User: The target is the MerR-type helix-turn-helix domain of HI_0293, a probable heavy metal-dependent transcriptional regulator from Haemophilus influenzae.

Target: MNISEAAKLVGLSTKQIRDYEKMGLIKPAVRSLSGYRNYGESDLERLHFIRHSRNVGFSLHQIAQLLAL

Starting antibody Fv: VH: QVQLVQSGAEVKKPGSSVKVSCKASGGTFNNYLLSWVRQAPGQGLEYLGYILPLFGRRRYNQKFKGRVTITADKSTSTAYMELSSLRSEDTAVYYCARFPLIGNSKNYPDYWGQGTMVTVSS VL: DVVMTQSPLSLPVTLGQPASISCRSSQSLVNSFGTTNLYWFQQRPGQSPRRLIYKVSNRDSGVPDRFSGSGSGTDFTLKISRVEAEDVGVYYCMQMVQFPITFGQGTKLEIK

Modelled complex:
């Protein structure tokens, strides 16, 4: 699915998803043949985890550390 | 003040299992890894795995080939480590430790239990 | 696994003299946020370990300022400017950049 669909599904803005990619919290999106960002099931699971962790009070630094462990 | 208090020493036969408890008092499980680390006599520290109780997220060091299971009971603030198919090489002091996730505004100290000696002998 | 290599493994020191412990990792300990996840622990005889230094150079509360950490990338150093009798024990470096968390072999500091 594209970034707009992913954002709607996980309850984030498209800016937040792009920011998380820039920060390295998620890997760079795989590009479609047309050049658009394409998000799979594992990408969505990671985005849901990031959103939930933020909601319960974890900082982005803490989430980055946790995702690497 | 946070304390981690572990269950008492155990003597086990090869092939059996051991379950060590680690009770936290004076704190929560929220923003730290509750880890298990062991130390064979005269040897260094070896990491077994962790649980992050808020999410139930857990990982085990593959060196133990699935013999390690780590659980937690949030209602009693107690974590457990079970090691199965015990061998003489598993003789060690087993520590629980709280390793906080390092944040950008508040850094929590680590805390260690007192250790639990597990002796595996035939 | 990230291999952590300490040297020396045995460190006899005269009271009041400096001590230096090296730790080298098999790969960079810098995470995606630019944080270097290298830690130092002290284990006094008969005690549980305790953290001395987090993120390379930050002393934990209650750690004397004679302890300092430095380094970057894969090479790190713990220094004690003037060794005291209470500093006897084993010192471990630890990485927390990827699973499994791994320790160095330990450096046993003794008073000669």
């Amino acid at each position: 699915m594209n970034i707009s669909e992913a954002a709607k599904l996980v309850g984030l803005s498209t800016k937040q998803i792009r920011d998380y990619e820039k920060m390295g919290l998620i890997k760079p999106a795989v590009r479609s043949l047309s050049g658009y960002r394409n998000y799979g099931e594992s990408d969505l699971e990671r985005l849901h985890f990031i959103r939930h962790s933020r909601n319960v009070g974890f900082s982005l630094h803490q989430i980055a550390q946790l995702l690497a462990l | 003040q946070v304390q981690l208090v572990q269950s008492g020493a155990e003597v086990k036969k090869p092939g059996s299992s051991v379950k060590v408890s680690c009770k936290a008092s004076g704190g929560t499980f929220n923003n730290y890894l509750l880890s298990w680390v062991r130390q064979a006599p005269g040897q260094g520290l070896e990491y077994l795995g962790y649980i992050l109780p808020l999410f139930g997220r857990r990982r085990y060091n593959q060196k133990f080939k699935g013999r390690v299971t780590i659980t937690a009971d949030k209602s009693t603030s107690t974590a457990y480590m079970e090691l199965s198919s015990l061998r003489s090489e598993d003789t060690a002091v087993y520590y629980c430790a709280r390793f906080p996730l390092i944040g950008n505004s508040k850094n929590y100290p680590d805390y260690w239990g007192q250790g639990t000696m597990v002796t595996v002998s035939s | 696994d990230v291999v952590m290599t300490q040297s020396p493994l045995s460190l006899p020191v005269t009271l009041g003299q400096p001590a230096s412990i090296s730790c080298r990792s098999s790969q960079s300990l810098v995470n995606s946020f630019g944080t270097t996840n290298l830690y130092w622990f002290q284990q006094r005889p008969g005690q549980s370990p305790r953290r001395l230094i987090y993120k390379v150079s930050n002393r934990d509360s209650g750690v004397p300022d004679r302890f300092s950490g430095s380094g970057s990338g894969t090479d790190f150093t713990l220094k004690i400017s003037r060794v005291e009798a209470e500093d006897v024990g084993v010192y471990y470096c630890m990485q927390m950049v990827q699973f499994p968390i791994t320790f160095g072999q330990g450096t046993k500091l003794e008073i000669k």

What is the site?

Advisor: It is a largely helical surface. Heavy-chain Phe55 covers target Phe49 and Phe58, CDR-H3 meets target Gln62, Gln65 and Leu66, and CDR-L1 lies by target Met23 and His61. Numbering is sequential along each chain. All structures and outcomes here are predicted, not measured.

User: The first round makes heavy-chain N30S, R57Y and I102G. Asn30 grazes target Phe58, Arg57 hydrogen-bonds to the backbone of target Leu66 and Leu69, and Ile102's backbone bonds to target Gln65. Do these give better affinity than the start?

Advisor: No, predicted affinity is probably poorer, so the start remains the current lead. Tyr57 touches target Phe49 but loses arginine's hydrogen bonds, while Gly102 keeps its bond but may loosen the loop.

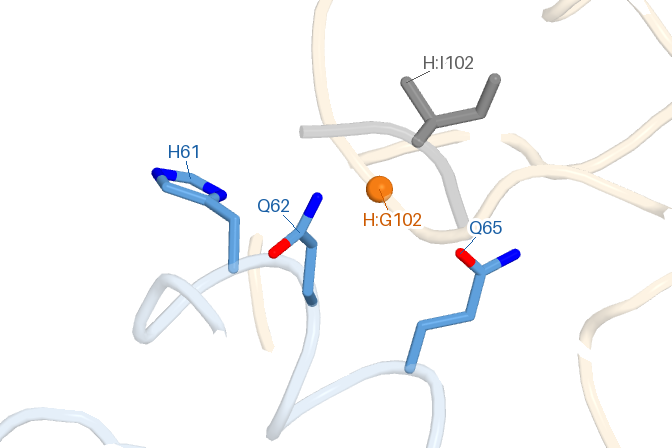
Heavy-chain I102G by target His61, Gln62 and Gln65, with the old side chain gray, the new orange and the target blue. Here and below, any dashes link polar atoms that lie close in one sampled model; only those that persist from model to model count as bonds in the text.

User: Light-chain Asn31 has no stable contact. Briefly: N31D and binding?

Advisor: It improves predicted binding and joins the current lead. Asp31 hydrogen-bonds to target His61, plausibly because a carboxylate is a good acceptor for histidine's ring NH.

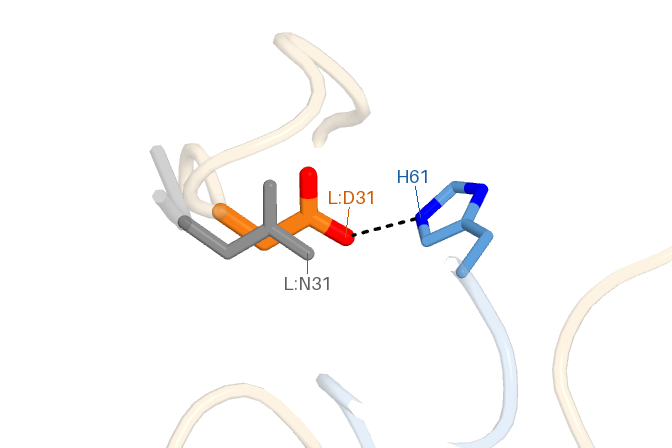
Light-chain N31D beside target His61.

User: Next come light-chain S32I and T35E. Ser32 skims target Met23 and Ala64, and Thr35 rests on target His61. Upgrade or downgrade?

Advisor: A predicted upgrade, and both carry forward. Ile32 settles against target Gly24 and Ala64, perhaps burying more nonpolar surface, while Glu35 stays on target His61. Either could be responsible.

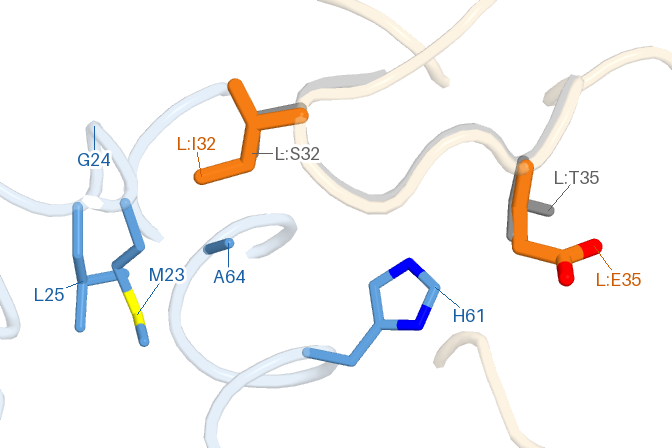
Light-chain S32I and T35E by target Gly24, His61 and Ala64.

User: Heavy-chain Arg57 now contacts target Phe49 and Leu66, heavy-chain Asn104 has no steady partner, and light-chain Phe99 meets target Ala68 and Leu69. Tell me whether R57M, N104G and F99M together improve affinity.

Advisor: No, computed affinity is steady, so none is kept. Met57 lies against target Phe49 and Leu66, and Met99 against target Leu69. Added nonpolar contact may offset lost backbone hydrogen bonds.

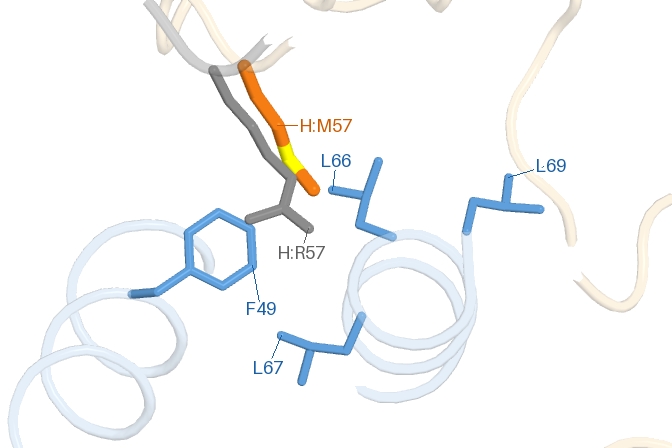
Heavy-chain R57M near target Phe49 and Leu66.

User: Heavy-chain Ile102 contacts target His61, Gln62 and Gln65, heavy-chain Ser105 nothing consistently, and light-chain Ile32 target Gly24 and Ala64. True or false: combining I102P, S105D and I32R strengthens binding.

Advisor: False; modelled binding gets far weaker. Pro102 shifts toward target Leu66 and Leu69, losing the backbone bonds to both glutamines. Proline's rigidity and missing NH are suspects, though the other mutations may contribute.

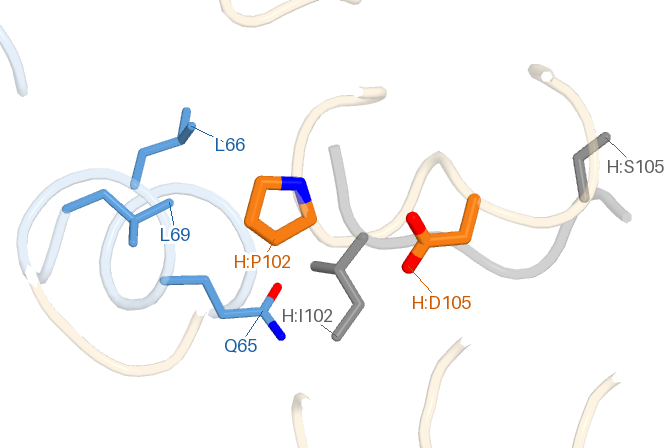
Heavy-chain I102P and S105D by target Gln65, Leu66 and Leu69, with the old binder overlaid on the new pose.

User: Take just heavy-chain R57M and N104G, with Arg57 on target Phe49 and Leu66 and Asn104 unengaged. Is binding preserved?

Advisor: No, it's predicted to fall slightly. Met57 touches both residues, but heavy-chain Ile102 loses its backbone bond to target Gln62, a possible cause.

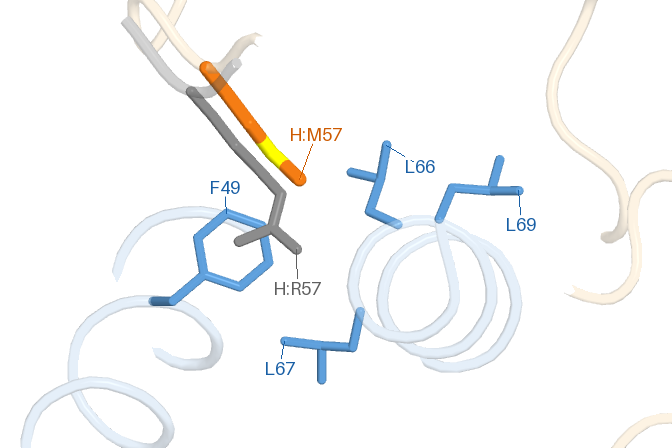
Heavy-chain R57M beside target Phe49 and Leu66.

User: Does heavy-chain N104G alone, replacing that unengaged asparagine, give better affinity than the current lead?

Advisor: No, slightly poorer predicted affinity. Gly104 brushes target Ser59 and Gln62. Heavy-chain Ile102 loses its bond to target Gln62, as in both earlier N104G variants, suggesting that glycine alters the loop's shape.

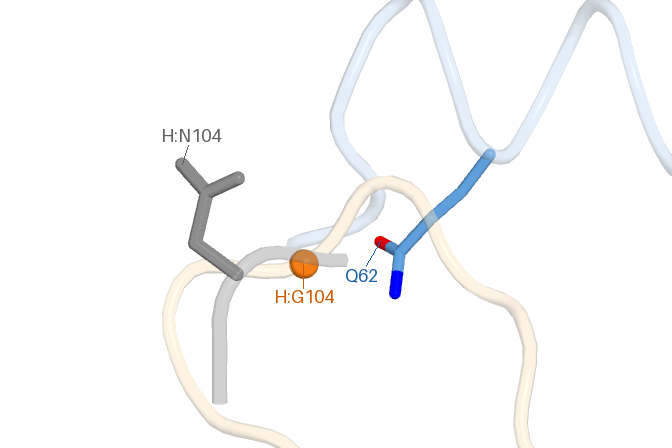
Heavy-chain N104G near target Gln62, with the old binder overlaid on the new pose.

User: Heavy-chain Arg57 still meets target Phe49 and Leu66. Light-chain Val97 grazes target Ala68, and light-chain Phe99 contacts target Ala68 and Leu69. Briefly: R57M, V97L and F99M, and binding?

Advisor: They slightly improve predicted binding, and all enter the current lead. Met57 covers target Phe49 and Leu66, Met99 rests on target Leu69, and Leu97 makes only light contact. Flexible methionines may suit these nonpolar patches, but no mutation is isolated.

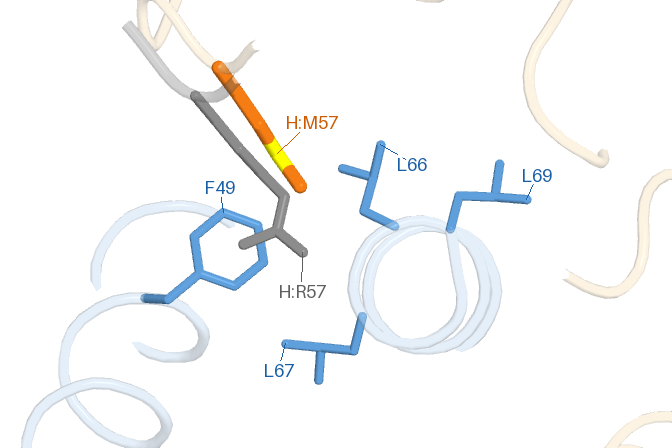
Heavy-chain R57M with target Phe49, Leu66 and Leu69.

User: Heavy-chain Arg59 bonds to target Leu69's backbone, and heavy-chain Ile102 spans target His61, Gln62 and Gln65. Is R59G with I102S an upgrade or a downgrade?

Advisor: A large predicted downgrade. Gly59 loses contact, Ser102 holds only target Gln65, and light-chain Asp31 and Glu35 leave target His61. Shrinking both side chains probably removes too much support.

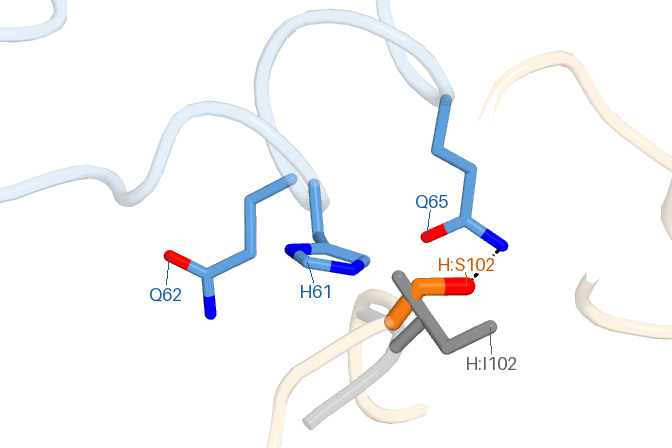
Heavy-chain I102S by target His61, Gln62 and Gln65.

User: Tell me whether heavy-chain I102L alone, at that same contact with target His61, Gln62 and Gln65, improves affinity.

Advisor: No, computed affinity drops. Leu102 only skims the glutamines. Since leucine is the same size, isoleucine's branching next to the backbone seems to matter.

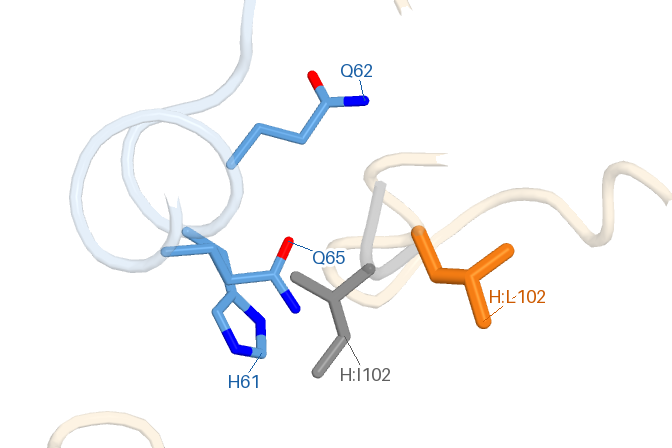
Heavy-chain I102L by target His61, Gln62 and Gln65.

User: Heavy-chain Asn30 grazes target Phe58, and light-chain Met99 touches target Leu69. True or false: N30D with M99F strengthens binding.

Advisor: False; predicted binding is essentially unchanged, and neither is kept. Asp30 has no stable partner. Phe99 touches target Leu69 and regains a backbone bond to target Ala68, so either hydrophobic residue seems workable.

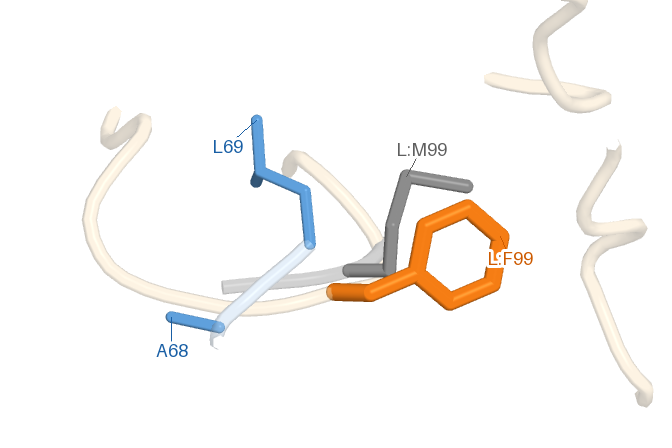
Light-chain M99F beside target Ala68 and Leu69.

User: Light-chain Asp31 bonds to target His61, and light-chain Met99 sits on target Leu69. Is binding preserved with D31N and M99F?

Advisor: No, modelled binding is reduced. Phe99 behaves as before, while Asn31 lets go of target His61. Given the earlier gain from N31D alone, losing aspartate is the likely cause.

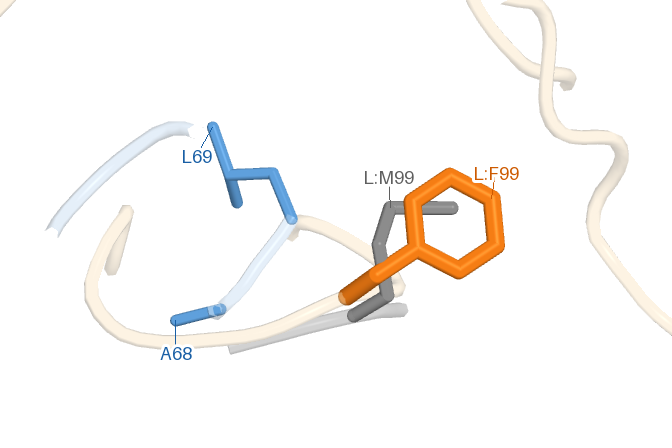
Light-chain M99F near target Ala68 and Leu69.

User: Heavy-chain Leu33 brushes target Leu66 and Leu69, and heavy-chain Ile102 contacts target His61, Gln62 and Gln65. Do L33E and I102T give better affinity?

Advisor: No, far poorer predicted affinity. Thr102 touches target Gln62 and Leu66 without isoleucine's backbone bonds, and Glu33 puts a charge near nonpolar target Leu66. Both could hurt.

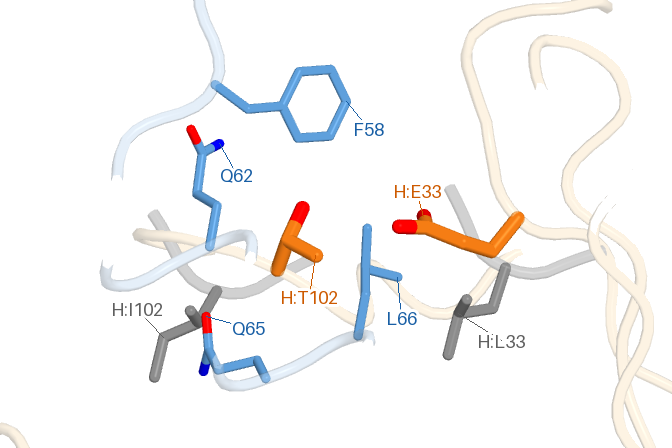
Heavy-chain I102T and L33E by target Gln62, Gln65 and Leu66, with the old binder overlaid on the new pose.

User: Heavy-chain Leu101 nestles against target Phe58, Gln62 and Leu66. Light-chain Gln98 skims target Ala68 and Leu69, and light-chain Met99 touches the latter. Are L101K, Q98W and M99L together an upgrade or a downgrade?

Advisor: A large predicted downgrade. No reliable bound arrangement emerges, so contacts cannot explain it. Lysine's charge in a largely nonpolar spot is one possibility.

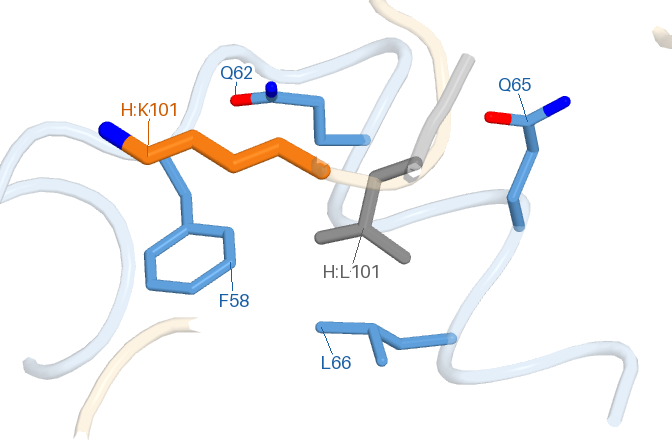
Heavy-chain L101K with target Phe58, Gln62 and Leu66.

User: Heavy-chain Asn104 now grazes target Ser59 and His61, and light-chain Ile32 covers target Gly24, Leu25 and Ala64. Tell me whether N104D with I32S improves affinity.

Advisor: No, expected affinity drops. Asp104 finds no steady partner, and Ser32 merely brushes target Ala64. Lost nonpolar contact is plausible, though the added charge may contribute.

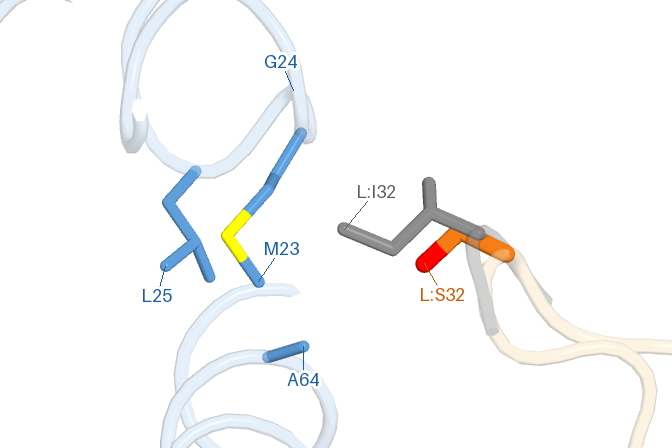
Light-chain I32S by target Gly24, Leu25 and Ala64.

User: Heavy-chain Leu101 meets target Phe58, Gln62 and Leu66, and heavy-chain Asn104 skims target Ser59 and His61. True or false: L101H with N104Y strengthens binding.

Advisor: False; predicted binding gets far weaker. Tyr104 reaches target His61, but His101 only grazes target Gln65, and heavy-chain Ile102 loses contacts too. Polar histidine probably fills leucine's place poorly.

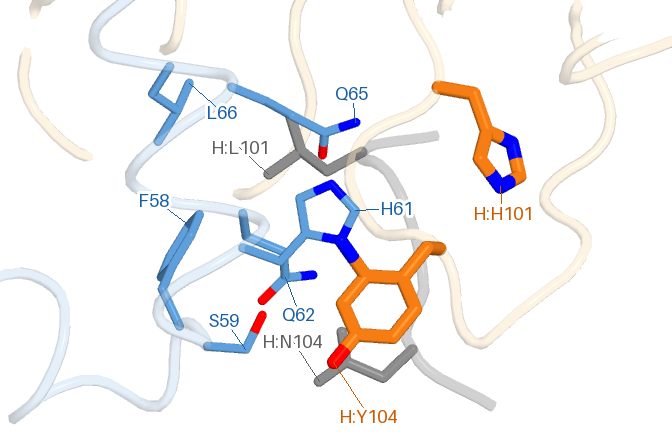
Heavy-chain L101H and N104Y by target Phe58, His61, Gln65 and Leu66.

User: Heavy-chain Leu52 touches target Phe58 and Leu66, and heavy-chain Phe55 spans target Phe49, His52, Ser53, Val56 and Phe58. Is binding preserved with L52I and F55I?

Advisor: Yes, essentially preserved in the prediction, though neither is kept. Ile52 retains target Leu66, and Ile55 target Phe49 and Phe58. New hydrogen bonds from heavy-chain Asn31 to target Gly57 and Gln62 may offset the smaller footprint.

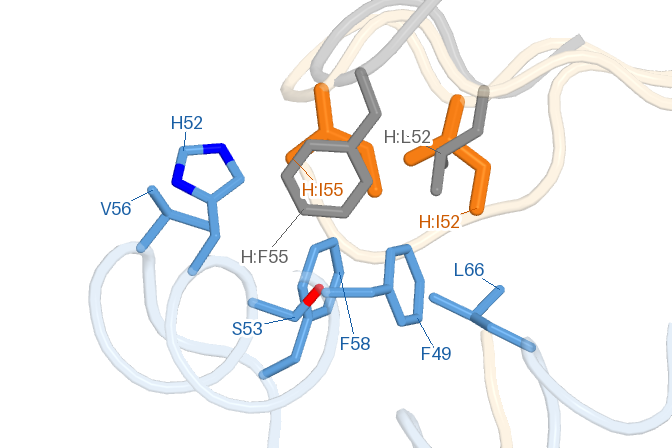
Heavy-chain F55I and L52I by target Phe49, Phe58 and Leu66.

User: Which design is best overall?

Advisor: The one with heavy-chain R57M and light-chain N31D, S32I, T35E, V97L and F99M. It is predicted to bind far better than the start, with a confidently modelled interface.

Final Fv: VH: QVQLVQSGAEVKKPGSSVKVSCKASGGTFNNYLLSWVRQAPGQGLEYLGYILPLFGMRRYNQKFKGRVTITADKSTSTAYMELSSLRSEDTAVYYCARFPLIGNSKNYPDYWGQGTMVTVSS VL: DVVMTQSPLSLPVTLGQPASISCRSSQSLVDIFGETNLYWFQQRPGQSPRRLIYKVSNRDSGVPDRFSGSGSGTDFTLKISRVEAEDVGVYYCMQMLQMPITFGQGTKLEIK

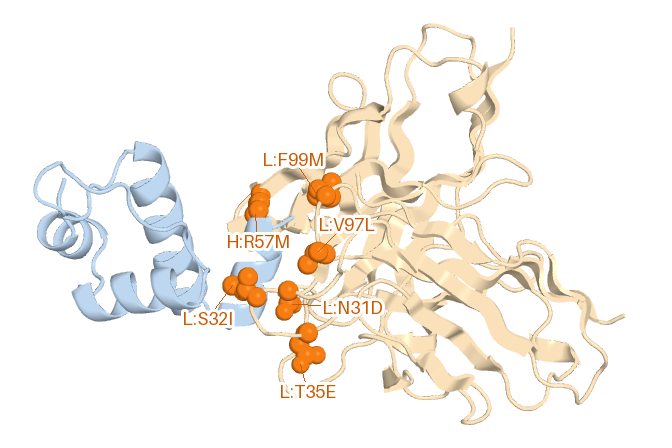
The final complex, with the target pale blue, the binder pale orange and side chains that differ from the start as orange spheres.

User: What does this target want from a binder?

Advisor: The predictions most clearly favor aspartate at light-chain 31, facing target His61, and isoleucine at heavy-chain 102, with backbone bonds to target Gln62 and Gln65.

On the less direct evidence of combined mutations, they favor leucine at heavy-chain 101 against target Phe58 and Leu66, arginine at heavy-chain 59 on target Leu69's backbone, and isoleucine at light-chain 32 alongside glutamate at 35. Heavy-chain 52, 55 and 57 and light-chain 99 suit hydrophobic side chains, with some freedom of shape.

They disfavor replacing heavy-chain Ile102, even with leucine, and mildly disfavor glycine at heavy-chain 104. Charged or polar residues at heavy-chain 33 and 101, near the target's nonpolar patch, also look best avoided.